# Shaping a minibinder for dTDP-4-dehydrorhamnose 3,5-epimerase

A phenylalanine on a loop, beside strands rich in hydrophobic side chains, marks this site on the target, dTDP-4-dehydrorhamnose 3,5-epimerase. The binder is a 66-residue chain with three helices. All structures and binding effects described here come from computation, not experiment.

Target sequence: MRFHEDDRAQRFCDIFPEAGGQTMVSRIRTPGHVVAWHRHKIQHDYWCCLQGSFKVGLAKENGDFEFVYLSDKQPRTIHIPPGIYHGYMALEPNSILLYYMDQAYDPSDEYRAEVGYFGDDWGIPNK

Starting binder: DDEDRFLREFLASDPFDREILRAIARALRLLVEEHPDEIPPEVLERLRKQLARLSRFEREVFEEER

In silico complex, binder last:
């Protein structure tokens, strides 16, 4: 397991290294910070909110996008297949997101777009 | 086992992480239950193994009632 921390988040990376795949947990200190957009050609992501709530962005390469919500009030997982741009924004302080990723970390399988690329408005709170 | 030793040391260093470990176990159960046909059998086996380790730790470390 690796641990990374900054003013925005605590991240517990690869918490089950011997079990295969990657399981990561992020605790987001402050709501309103957008982490987007990421896309993979090979990797599948499965996300679950452990505590609090998140706005999740899902976008196709053709530019169609949508927002969905994950919260601890109605726990569920979402499957993000390859080709789907994805991102999130915590809606409550100290919200916790679990990610299961079916591949080992591969920076060559990561494709990015800037926030706003799809015309996306996340409704970011002021301060 | 290296994962078991690591989890024990992790919990000893930060008692708030007990709630995180319980939430992780719940999420792994949801992954297995909600996506059984979408997740390869090899990956499902890994997730079930992770669940079993967390469940054992919860009983041993947190004095779960029987």
């Amino acid at each position: 397991m690796r641990f990374h921390e900054d003013d925005r988040a605590q991240r517990f990376c690869d918490i089950f290294p011997e079990a295969g795949g990657q399981t990561m947990v992020s605790r987001i200190r402050t709501p309103g910070h957008v982490v987007a957009w990421h896309r993979h050609k090979i990797q599948h992501d499965y996300w679950c909110c452990l505590q609090g709530s998140f706005k999740v962005g899902l976008a196709k390469e053709n530019g169609d996008f949508e927002f969905v919500y994950l919260s601890d009030k109605q726990p569920r997982t979402i499957h993000i297949p390859p080709g789907i741009y994805h991102g999130y924004m915590a809606l409550e302080p100290n919200s916790i997101l679990l990610y299961y990723m079916d591949q080992a970390y591969d920076p060559s399988d990561e494709y990015r777009a800037e926030v706003g690329y799809f015309g996306d408005d996340w409704g970011i709170p002021n301060k | 086992d290296d994962e078991d030793r690591f989890l024990r040391e992790f919990l000893a260093s930060d008692p708030f992480d007990r709630e995180i470990l319980r939430a992780i176990a719940r999420a792994l159960r949801l992954l297995v239950e909600e996506h059984p046909d979408e997740i390869p059998p090899e990956v499902l086996e890994r997730l079930r193994k992770q669940l079993a380790r967390l469940s054992r730790f919860e009983r041993e470390v947190f004095e779960e009632e029987r």

Each variant makes replacements in the template, the best binder so far, and is compared with it.

## D1E+A23G

What happens when binder D1, near the like-charged target E18, lengthens, and A23, resting on target L50, loses its methyl group? Predicted affinity hardly moves, and the template stays. E1 finds no lasting partner and G23 only grazes L50. Reduced repulsion near E18 may offset lost packing, or neither may matter much.

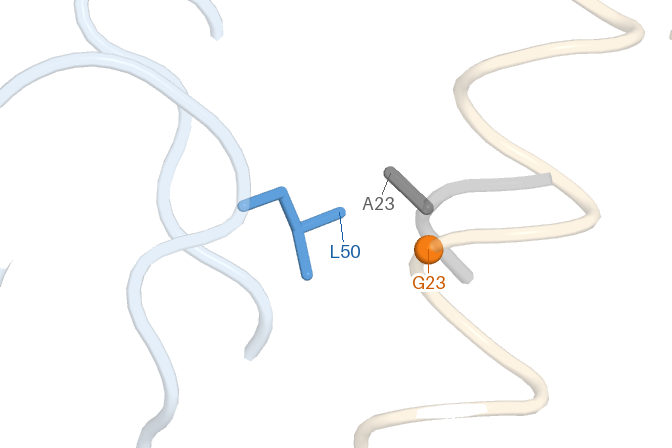
A23G beside target L50, with the old side chain gray, the new one orange and target residues blue, as in all close-ups. Here and below, any dashes link polar atoms that lie close in one sampled model; the text follows the consensus of the predictions, so the two can differ.

## E3K+R46L

Binder E3 touches target F16 and E18, hydrogen bonding to the latter's backbone, while R46 lies against target A19 and G20. How do lysine and leucine fare there? Predicted affinity falls, and no reliable pose emerges. A positive charge near E18 might seem attractive, but without a pose neither replacement can be judged separately.

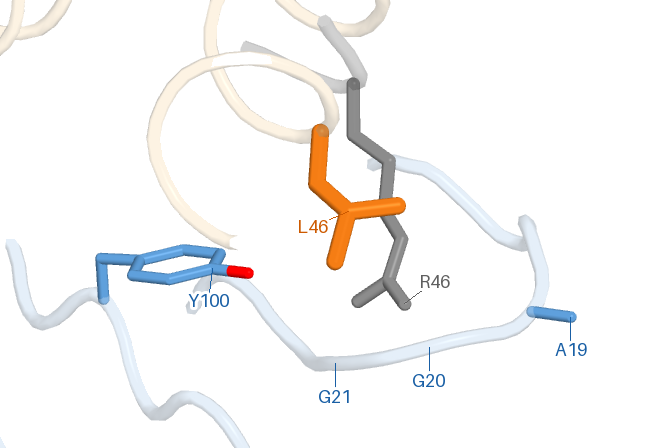
R46L near target A19, G20, G21 and Y100.

## F10S+R53Q

What if binder F10, packed against target F12, becomes serine, while R53, brushing target E18, becomes glutamine? The pair is predicted to be harmful, and the binder's placement becomes uncertain. Losing a hydrophobic partner for F12 is a plausible cause, though R53Q may contribute.

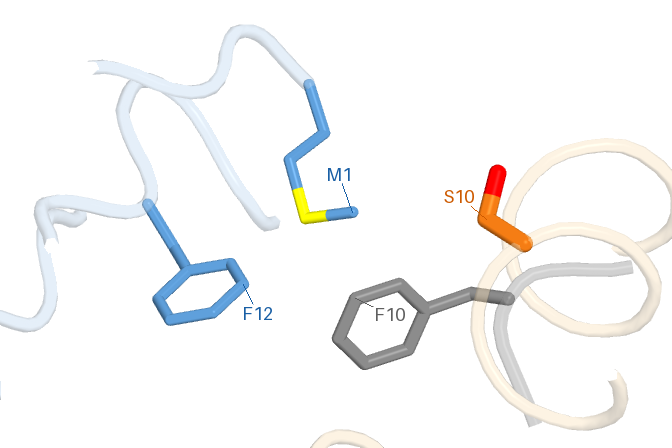
F10S with target M1 and F12.

## I39M

Binder I39 sits in a loop against target Y46. How does methionine compare? It is predicted to stabilize the complex, and this variant becomes the template. M39 still meets Y46, and binder L28 gains contact with target F16. A flexible, unbranched side chain may settle more easily against the tyrosine ring.

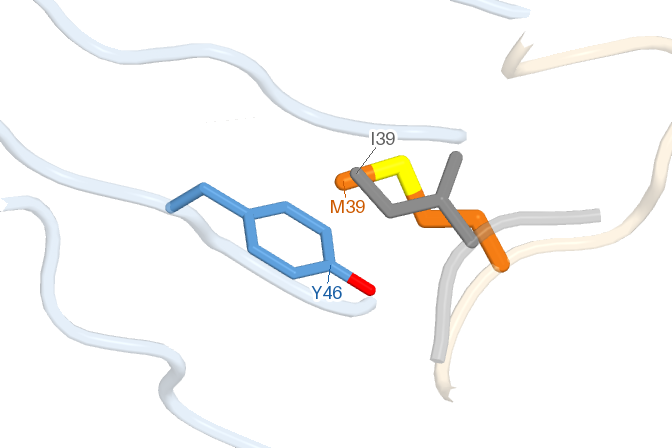
I39M against target Y46.

## S13M+L30Y

What comes of enlarging both binder S13, which touches target F12, and L30, which rests on target P75? Predicted affinity falls sharply, and the model cannot place the binder with confidence. Either larger side chain could crowd its neighbors, but that remains a guess.

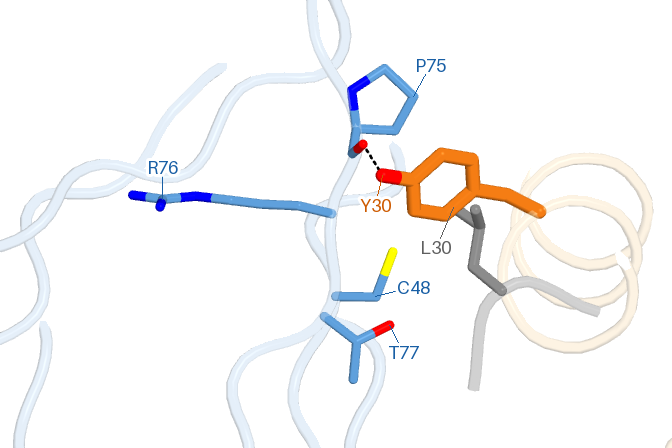
L30Y near target C48, P75, R76 and T77.

## A23K+L47I

Binder A23 contacts target L50, and L47 contacts target Y100. What do lysine and isoleucine make of these positions? The variant is expected to be a stronger binder, and both replacements enter the template. K23 lies along L50 and hydrogen bonds to target Q51, while I47 stays on Y100. Lysine's greasy stem and polar tip seem suited to that pair of neighbors, although I47 may share the credit.

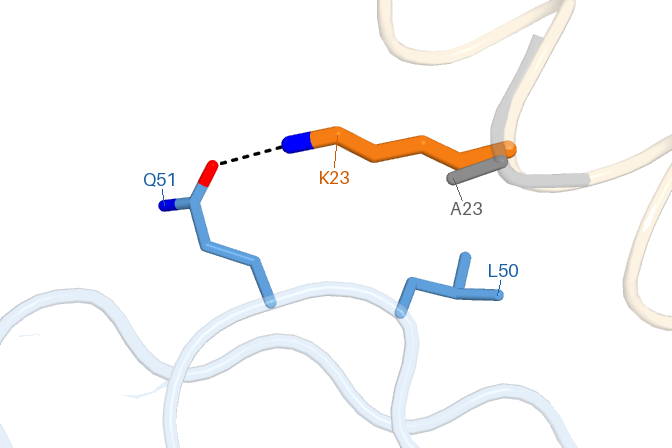
A23K with target L50 and Q51.

## L30T+E38K

What follows when binder L30, on target P75, shrinks to threonine and E38, hydrogen bonded to target H79, reverses its charge? The variant is much less likely to bind, by the model. T30 scarcely reaches target T77, and K38 holds no steady contact. Giving up hydrophobic packing and a hydrogen bond together probably explains the loss.

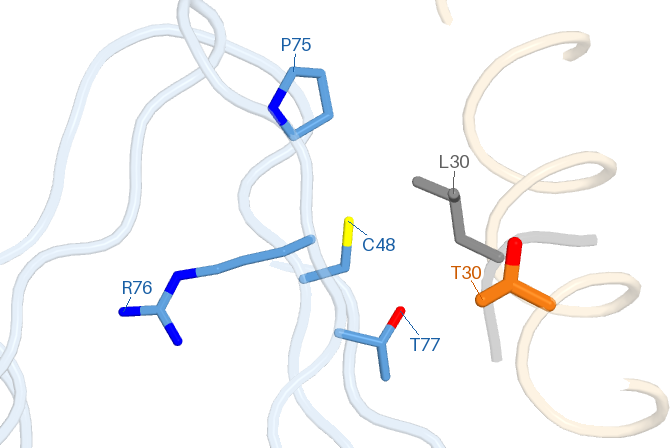
L30T near target C48, P75, R76 and T77.

## F10L

In the template, binder F10 touches target M1, F12 and V25. What does leucine do here? Predicted affinity rises, so F10L is carried forward. L10 keeps only F12, but binder F16 now reaches target F12 and V25, and binder P15 meets target R27. A smaller, still hydrophobic residue may let the neighboring loop settle in. The gain comes despite loss of the bond between binder K23 and target Q51.

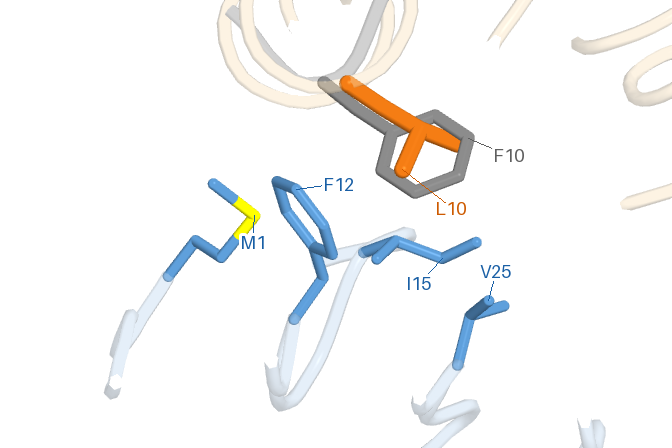
F10L among target M1, F12, I15 and V25.

## I47P

Binder I47 lies in the third helix, against target Y100. What is the effect of proline? It is predicted to destabilize the complex, so isoleucine stays. P47 still touches Y100, but binder A27 loses target L98 and binder L31 loses target T77. Proline cannot donate a helical backbone hydrogen bond, and the resulting distortion may spread to the second helix.

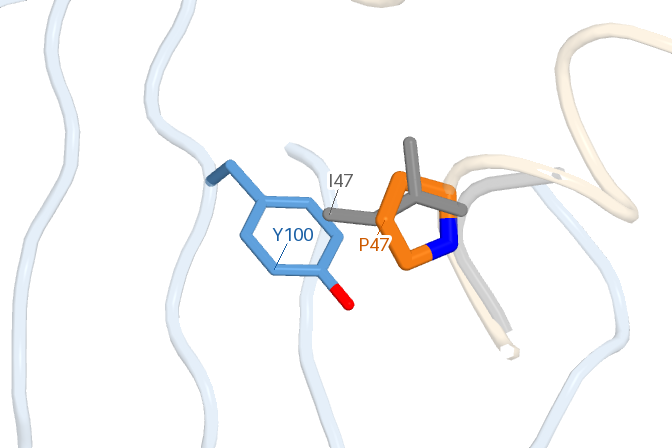
I47P against target Y100.

## S13D+K23Q

Binder S13 touches target F12, while K23 lies on target L50 and now hydrogen bonds to its backbone. How do aspartate and glutamine compare? The variant is expected to be a far weaker binder. Both new residues keep those contacts, so the contacts explain little, though binder E34 slips off target R76. A negative charge beside the F12 ring may be costly, as may losing lysine's positive one.

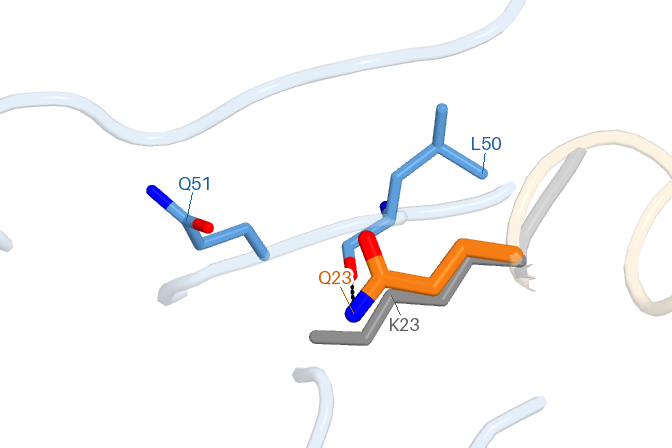
K23Q with target L50 and Q51.

## R53M+L54A

What if binder R53, grazing target F16 and P17, becomes methionine, and L54, packed against that same F16, becomes alanine? Predicted affinity falls. M53 lies against both target residues and A54 still touches F16, but binder A27 loses target L98. Methionine perhaps fails to make up for the bulk removed at position 54.

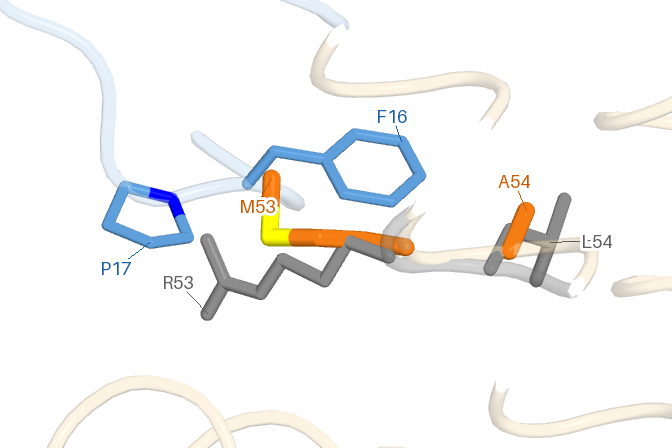
R53M and L54A beside target F16 and P17.

## F6M+L31I

Binder F6 contacts target M1, I15 and P17, and L31 contacts target Y46, T77 and Y100. Where do methionine and isoleucine lead? Together they are predicted to be helpful, and they join the template. M6 keeps I15 and shifts onto target R2, F3 and F12, while I31 retains Y46 and T77. Binder D14 also gains a backbone hydrogen bond to target Q10. Methionine may fit where a rigid ring cannot, but its effect is not isolated.

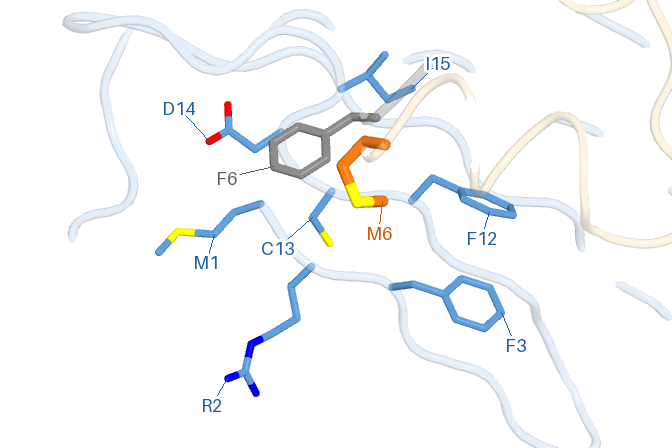
F6M among target M1, R2, F3, F12, C13, D14 and I15.

## L11F+D17L

Neither binder L11 nor D17 has a lasting target contact in the template. What happens with phenylalanine and leucine in their places? The variant is less likely to bind, by the model. F11 reaches target I15 and L17 reaches target F12, but binder M6 leaves target R2, F3 and F12. The new contacts seem to displace better ones.

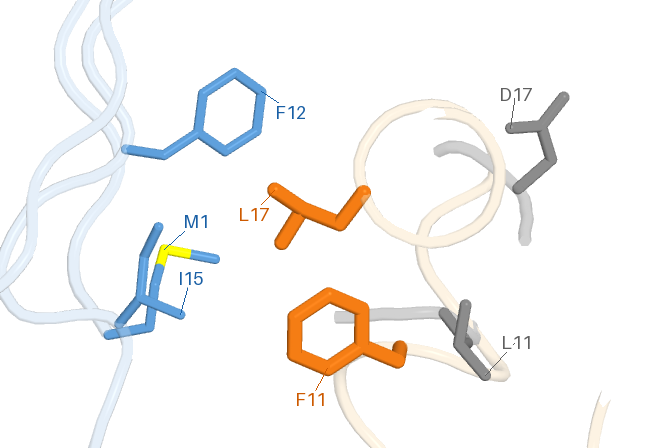
D17L and L11F near target M1, F12 and I15, with the old binder laid onto the new pose.

## E9A+L30N

Binder E9 touches target F3, and L30 spans target P75, R76 and T77. How do alanine and asparagine perform? They are predicted to destabilize the complex. A9 meets target F12 instead, and N30 only skims T77. Every variant lacking L30 so far has fared worse, suggesting that leucine fits this loop, although each carries a second replacement.

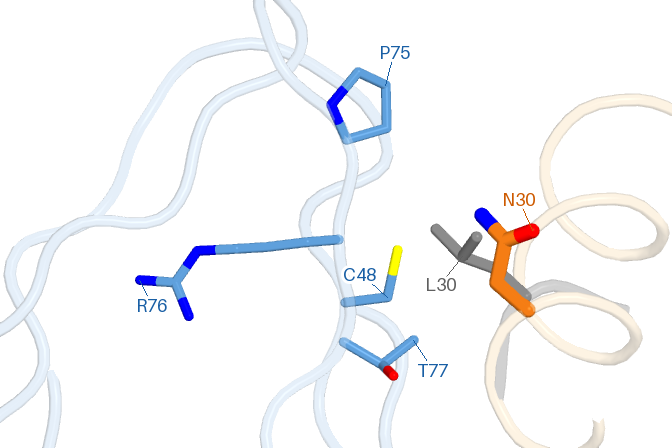
L30N near target C48, P75, R76 and T77.

## D17L

What does leucine do alone at binder D17, which has no steady target partner? Predicted affinity falls. L17 again lands on target F12, and binder M6 again loses target R2, F3 and F12. D17L is therefore enough to cause a predicted loss without L11F, possibly by competing for F12 or unsettling its own loop.

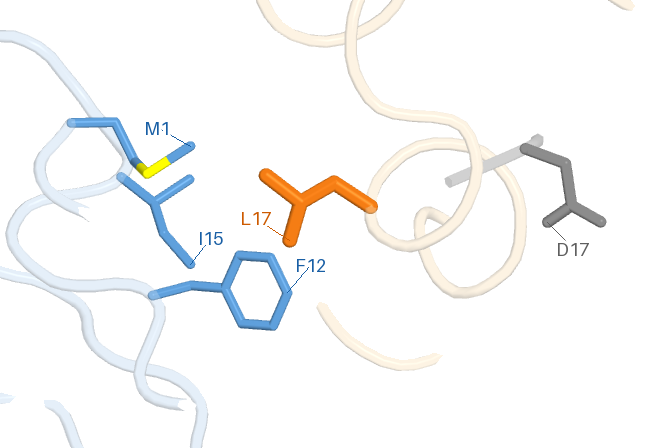
D17L near target M1, F12 and I15, with the old binder laid onto the new pose.

## I20L

Binder I20, in the second helix, rests on target I96. Does its isomer behave differently? The leucine variant is expected to be a weaker binder. L20 keeps I96 and adds target L50, yet binder M6 once more leaves target R2, F3 and F12. The altered branching may shift how the first helix sits.

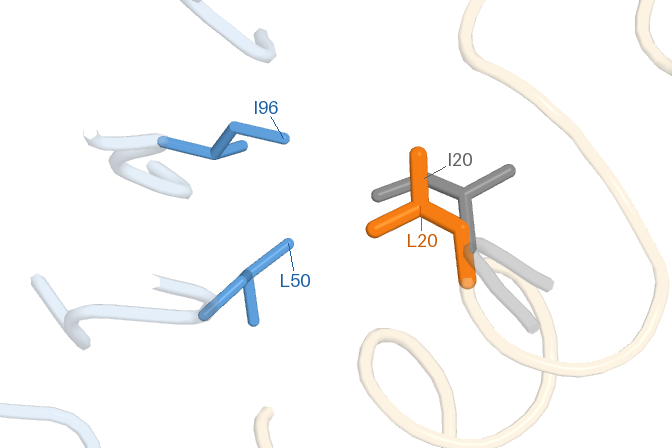
I20L between target L50 and I96.

## K49R

Binder K49 makes no lasting contact with the target. What does arginine change? It is predicted to be harmless but no real help, and the template stays. R49 merely brushes target E18, probably too loosely for their opposite charges to count.

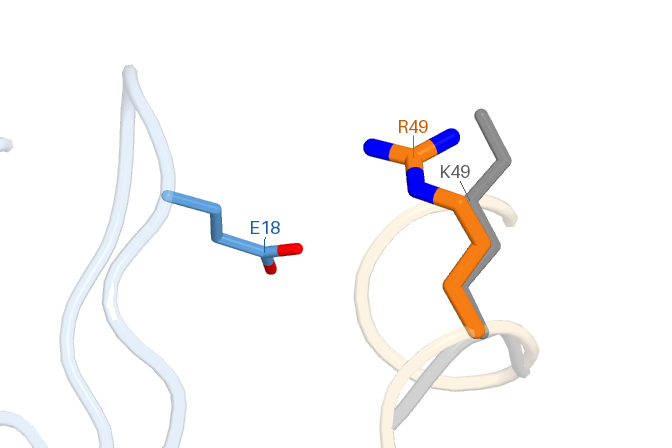
K49R near target E18.

## The resulting design

The best design carries F6M+F10L+A23K+L31I+I39M+L47I. Its predicted affinity is far above that of the starting binder, and its interface is modelled with confidence.

Final binder: DDEDRMLRELLASDPFDREILRKIARALRLIVEEHPDEMPPEVLERIRKQLARLSRFEREVFEEER

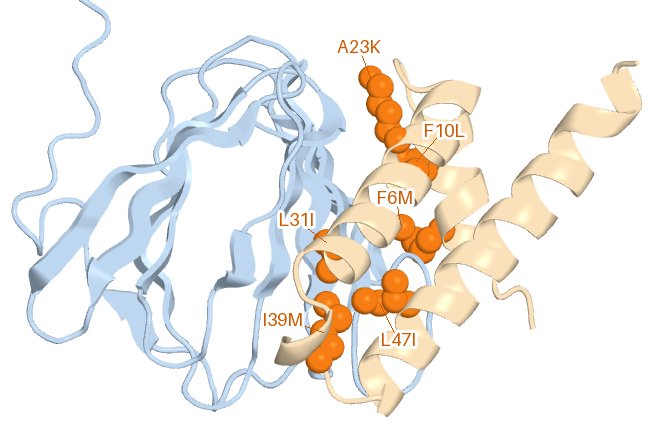
The whole final complex, with the target pale blue, the binder pale orange and side chains that differ from the start as orange spheres.

## What this target wants from a binder

The predictions favor a well-fitted hydrophobic core. Around target F3, F12 and I15, they prefer the binder's M6 and L10 to the original aromatic rings. In the second helix, binder I20, I24 and A27 cover target I96, V25, L98 and C48, and L30 lies on the target's P75 loop. Binder I31 and M39 meet target Y46, V43 and I47 meet target Y100, and L54 rests on target F16.

At the rim, the favored design offers hydrogen-bonding side chains: binder K23 to target Q51, E34 and H35 to target T77, E38 to target H79, and Q50 to target E18 and T23. Many of these positions are never varied alone, so their individual worth is uncertain.

The predictions argue against proline at binder position 47 and leucine at 17 or 20. With less certainty, they discourage replacing binder S13, L30 or E38, or shrinking L54. Above all, they disfavor a new hydrophobic contact that comes at the expense of packing elsewhere.